Designing a minibinder against a RimI-like acetylase

A tryptophan on a strand marks this site on the ribosomal protein S18 acetylase RimI-like enzyme, a surface that also includes helices and a loop bearing arginine and prolines.

The target sequence is: MRLGDAPRLAEVHVQAWRETYVGMLSDEFLAALRVEDRLAMWSSATPEGMARHWVVEDDGVIVGFAGLNRPAPGAAVELWGLYLLKSHQKLGLGGELLRTALGDRPASLWVAEENANAIAFYQHQGFALEGTRELVADWENLAELRMVR

The starting binder, a helical design of 94 residues, is: SNFLKNKEKYKFKNPEIQRLFNLFFDQMRLAFEELMRIIKDEEEKEEKEEKLEEYFKELIEELKKTSDPEEAERLMEEFMEEIQKMSREVMNSP

Computed backbone of the complex, before any changes:
């Protein structure tokens, strides 16, 4: 990731959310998402933060990304997000992106309980449901499940 | 943040707990600074800072009560997990 990627990452982020969470979050919530808000977030990245994020390009155009949260002492690394535009799914890019970001390291993530495809993808990548469930109040109480590898 | 500025303000009698605290303190500060950078709304920054400051005060009280370094480490890991949770939610929230 480079800082100049922030505008395109903001677009991909919003589009990937709208594609992923249709039927899980309200249409009103998804319509209210703003590229400008994601641009502010991506533009705030430090060099260390940028080093924890990877992008997937098709002909020089970003079509997906993965990001790691800041590590904590003694804790496994956390994947905070992995997103691909629908047009670029089912091509093995998700597995490649995950391998590039994590290698074989132990890791944790949270995935929407209703996102069966994502859960199956992470299980294929060696993750298992850990047993913790949380509701995310800011996301219309979307239920998330913790997975670990 | 004022509560994560000076780790020398926080002293513990158990040397192993002091060593673990000094290690975690720097990571807490870095994680907090990164969280504040990604929040655009000043009211949200103040709200999250206040919640984390209250949690940190409770953490300090618990660290003074325990003599078990493993319990101390768990308590500090839980605080770090709260910052990570806030960061994760901000990165995906409007």

Every structure here is computed, and every verdict on binding is inferred from those models rather than measured. Each mutant is made from the incumbent, the best design so far, and all replacements are in the binder.

1. Binder K40, in a loop, forms a salt bridge with target D37. Does K40Q confer improved recognition of the target? Yes, predicted recognition improves, and this mutant becomes the incumbent. The glutamine rests against target A40 and hydrogen-bonds to its backbone, which may suit this loop better than the charge pair does.

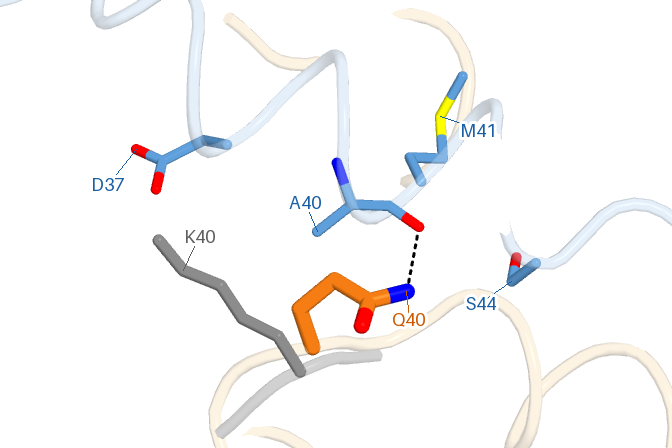
K40Q is shown with the old side chain in gray, the new one in orange and target D37, A40, M41 and S44 in blue. These views use one predicted model apiece and draw its polar contacts as dashes; a bond that most other predictions lack is treated as absent in the text.

2. The binder's last residue, P94, nestles among target W17, F29, L33 and W139. Does the P94I mutant outperform the incumbent at binding? No, it underperforms in the prediction, so proline stays. Isoleucine keeps only target L33, suggesting that the compact proline ring fits the aromatic residues better.

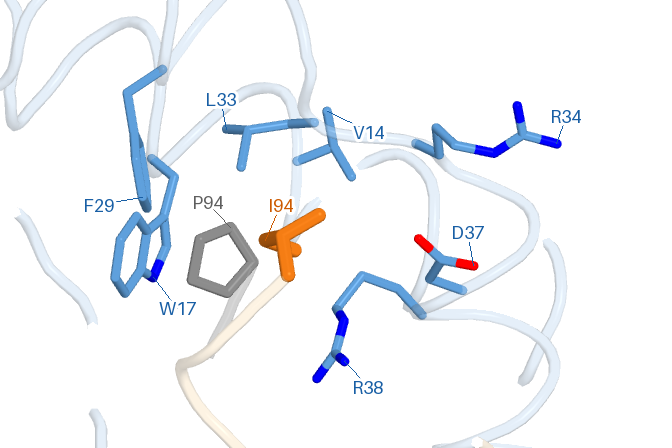
P94I is shown with target W17, F29, L33 and R38.

3. In binder helix 1, R37 contacts target T46, while I38 grazes target M41 and S44. In helix 3, E77 skims target P73 and G74, while M80 meets target A72. Is R37Y/I38V/E77K/M80Q worse at binding than the incumbent? Yes, it is predicted to be far worse and is dropped. No reliable bound arrangement emerges, and the blame cannot be assigned to any one replacement.

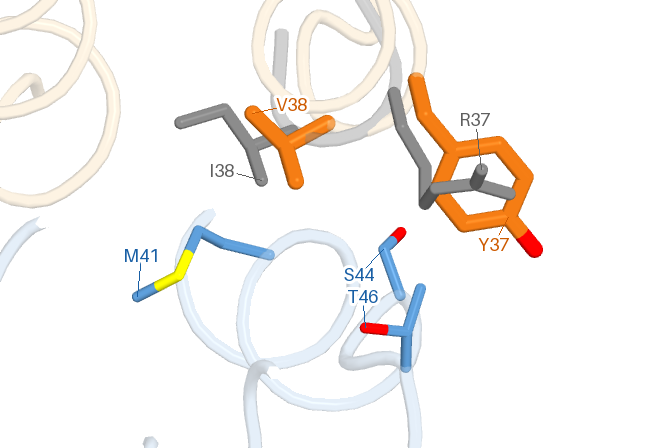
R37Y and I38V appear beside target M41, S44 and T46.

4. Binder R37 lies against target T46. What happens to binding when the binder carries R37Y alone? Predicted binding deteriorates, and arginine stays. Tyrosine touches both target S44 and T46, so the contacts do not explain the loss. The drop is smaller than in the previous mutant, suggesting that the other replacements add to the damage there.

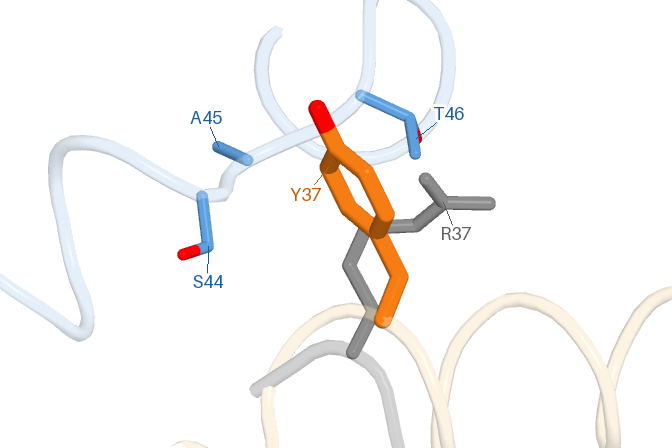
R37Y appears beside target S44, A45 and T46.

5. Binder R88, in helix 3, forms a salt bridge with target E78 and lies against target W80 and W110. Can you say whether R88K raises binding? It doesn't; it lowers predicted binding sharply and is rejected. The mutant cannot be placed on the target with confidence. Lysine keeps the charge, so arginine's flat guanidinium group probably matters beside these tryptophans.

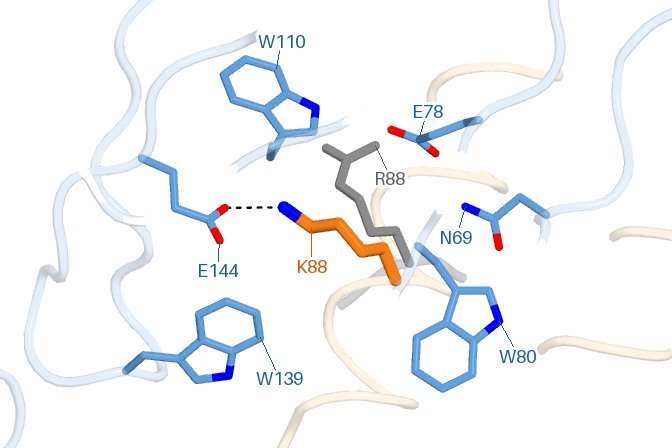
R88K is drawn with target E78, W80, W110, W139 and E144.

6. Binder R88 thus remains paired with target E78. Does R88D confer improved recognition? No, predicted recognition worsens greatly, and the incumbent stands. There is no dependable complex to inspect, but a short, negative side chain would plausibly repel the target glutamate and fall short of the tryptophans.

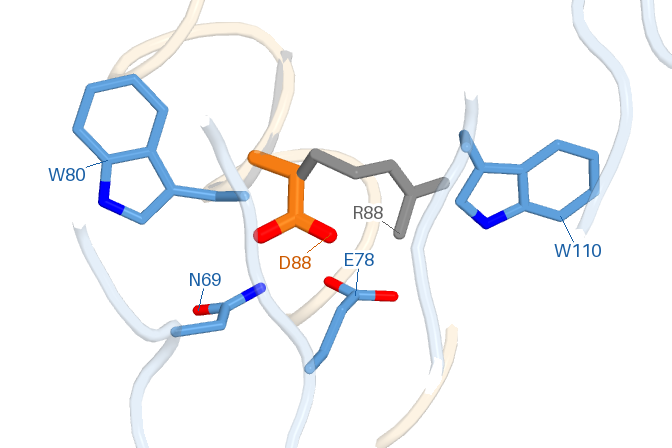
R88D is laid onto the earlier design's pose, near target E78, W80 and W110.

7. At the binder's tip, P94 touches target W17, F29, L33 and W139. Does P94L outperform the incumbent? No, it is predicted to underperform and is set aside. Leucine reaches target V14, L33 and R38. Like isoleucine, it loses the aromatic partners, so hydrophobicity alone seems a poor substitute for proline's shape.

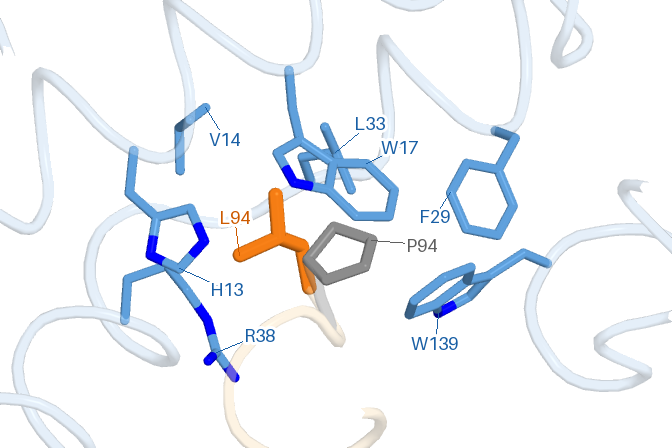
P94L is shown among target V14, W17, F29, L33, R38 and W139.

8. Binder F24, in helix 1, leans on target P73. Is F24L worse at binding than the incumbent? No, it is about equivalent in the model, and phenylalanine is retained. Leucine finds no steady partner, and binder Q27, M80 and V90 lose contacts too. Binder E77 and E81 now meet target P73 and A75 respectively, which may compensate.

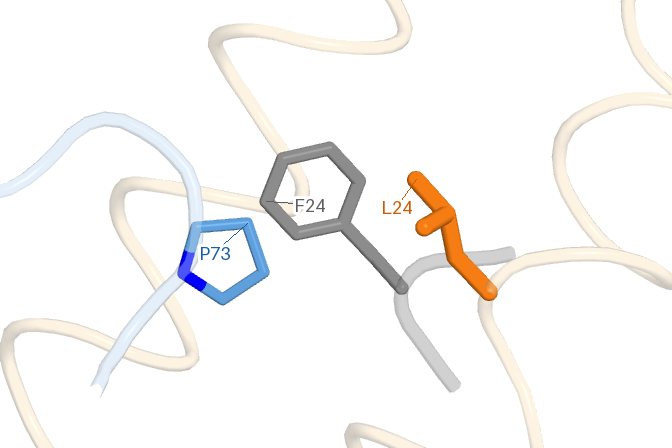
F24L is drawn with target P73.

9. Binder R88 still engages target E78, W80 and W110. What happens when the binder carries R88N? Predicted binding deteriorates severely, and the mutant is discarded. No trustworthy placement emerges. Asparagine is neutral, so the likely problem is losing arginine's reach and charge, even without any repulsion.

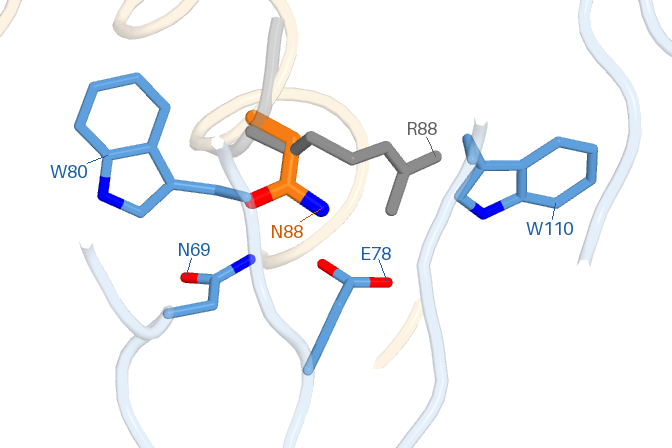
R88N is overlaid on the earlier design's pose, with target E78, W80 and W110.

10. Binder Q27 and M80 touch target P73 and A72 respectively, while binder A31 in helix 1 and S87 in helix 3 only brush target R70 and N69. Does Q27E/A31I/M80F/S87T raise binding? It does in the prediction, and all four replacements enter the incumbent. Binder E27 keeps target P73 and forms a salt bridge with target R70. Binder I31 presses on that arginine, and F80 covers target R70, P71 and A72, while binder T87 makes only glancing contact. Fuller coverage of this target loop probably helps, though no single replacement can be credited.

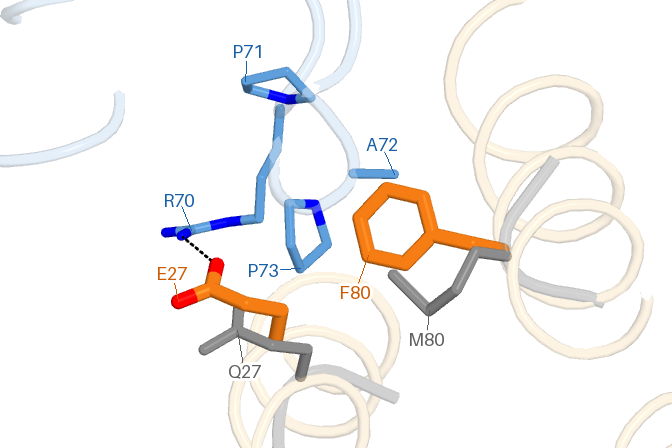
M80F and Q27E appear with target R70, P71, A72 and P73.

11. In this incumbent, binder R88 again contacts target E78, W80 and W110. Does R88K confer improved recognition here? No, predicted recognition worsens, so arginine stays. Lysine turns to target W139 and forms a salt bridge with target E144, apparently an inferior exchange. The penalty is milder than before, perhaps because the added loop contacts hold the binder in place.

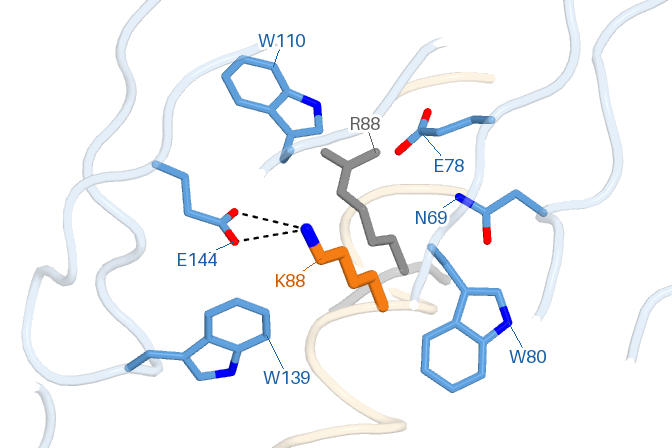
R88K is shown among target E78, W80, W110, W139 and E144.

12. Binder M91, in helix 3, touches target W80, and its backbone hydrogen-bonds to target R38. Does M91Y outperform the incumbent? Yes, it is predicted to outperform, and it is carried forward. Tyrosine keeps those interactions and adds target M41 and H53, so its ring probably fills the space better. Elsewhere, binder R37 and Q40 gain hydrogen bonds to target S44, while binder K85 loses its salt bridge with target E134.

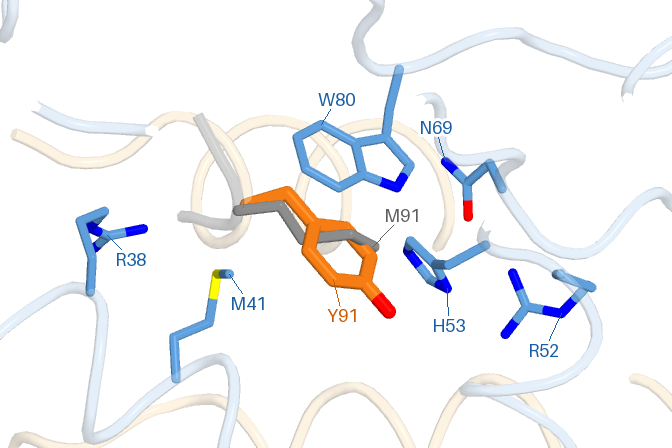
M91Y is drawn with target R38, M41, H53 and W80.

13. Binder F80 lies across target R70, P71 and A72. Is F80E worse at binding than the incumbent? Yes, it is predicted to be worse and is not kept. Glutamate hardly reaches target A72 and A75. Binder L23 and F24 also leave target P73, and binder E27 loses its salt bridge, suggesting that a large nonpolar residue here helps seat the whole target loop.

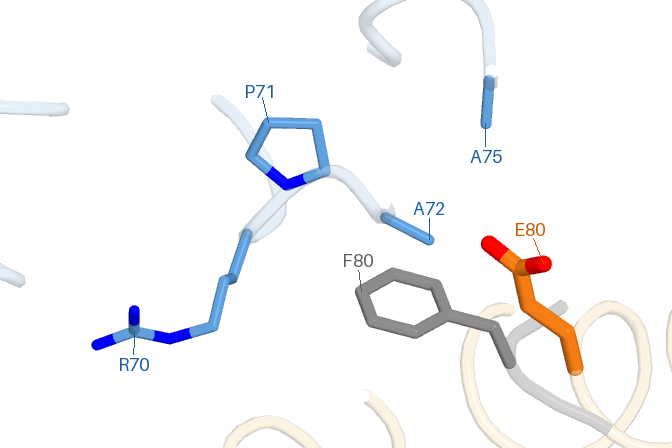
F80E appears beside target R70, P71, A72 and A75.

14. Binder T87 now rests against target N69. What happens when the binder carries T87L? Modelled binding deteriorates, and threonine remains. Leucine only grazes target N69. Despite gains elsewhere, the hydrogen bonds to target S44 and the salt bridge from binder E27 disappear, so the extra bulk may shift the binder.

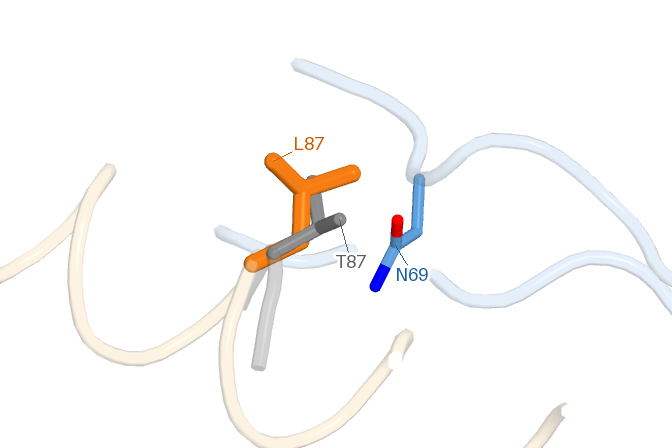
T87L is shown with target N69.

15. Binder L23 touches target P73, binder E34 pairs with target R52, and binder Q84 hydrogen-bonds with target N69 and R70. Binder Y91 sits against target M41, H53 and W80. Would you expect L23V/E34G/Q84D/Y91W to raise binding? It doesn't; predicted binding falls steeply, and the incumbent holds. No convincing complex results. Glycine could loosen helix 1, or tryptophan could crowd its neighbors, but the causes cannot be separated.

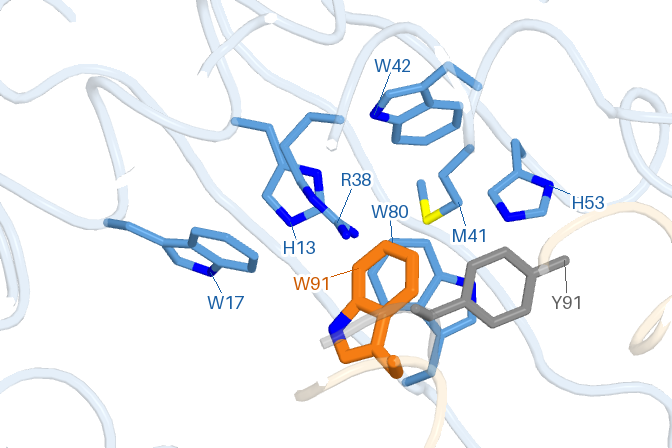
Y91W is laid onto the earlier design's pose, among target R38, M41, H53 and W80.

16. Binder N92, in helix 3, hydrogen-bonds to the backbone of target W80 and, through its own backbone, to target W139. Does N92Y confer improved recognition? No, predicted recognition becomes far worse, and asparagine stays. Tyrosine lies against target W17 and W139 without those hydrogen bonds, and binder Y91 loses target H53. Despite its aromatic surroundings, this position seems to need a small polar group.

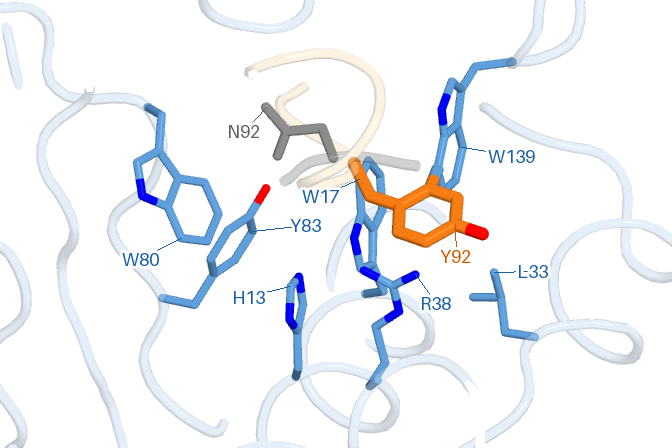
N92Y is drawn with target W17, W80, Y83 and W139.

17. Binder F24 contacts target P73, binder K85 skims target E134, binder R88 engages target E78 and W110, and binder N92 hydrogen-bonds with target W80 and W139. Does F24W/K85F/R88N/N92I outperform the incumbent? No, it is predicted to underperform badly and is rejected. Its position on the target is uncertain. R88N alone is very damaging in an earlier incumbent and may suffice here, though the other replacements could contribute.

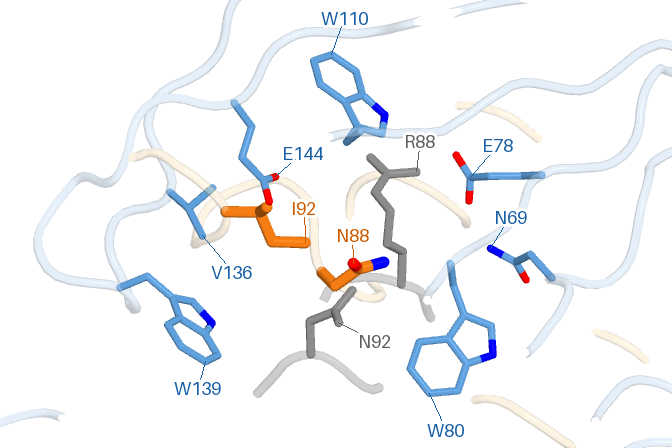
N92I and R88N are overlaid on the earlier design's pose, with target E78, W80, W110 and W139.

The best design overall is mutant 12, which carries Q27E/A31I/K40Q/M80F/S87T/M91Y and is predicted to bind far better than the start.

Its sequence is: SNFLKNKEKYKFKNPEIQRLFNLFFDEMRLIFEELMRIIQDEEEKEEKEEKLEEYFKELIEELKKTSDPEEAERLMEEFFEEIQKMTREVYNSP

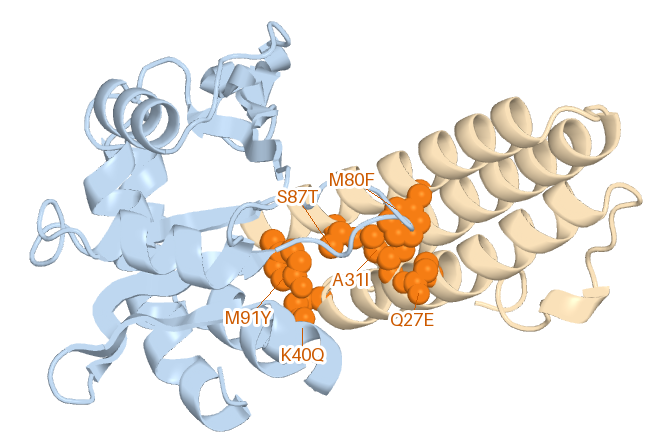
The whole final complex is shown with the target in pale blue, the binder in pale orange and the side chains that differ from the start as orange spheres.

For this target, the predictions favor a binder anchored by the end of helix 3 and its tail. They prefer arginine at binder position 88 against target E78 and W110, tyrosine at 91 against target M41, H53 and W80, a hydrogen-bonding asparagine at 92, and proline at 94 among the target's aromatic rings.

They also favor enclosing the target loop from N69 to P73 with binder E27, I31, F80 and T87, an acidic, nonpolar, aromatic and small polar set that succeeds as a group. Glutamine is preferred to lysine at binder position 40, and arginine to tyrosine at 37, while 24 tolerates leucine. The binder changes to avoid are lysine or short polar residues at 88, glutamate at 80, added bulk at 87 or 92, and branched aliphatic residues at 94.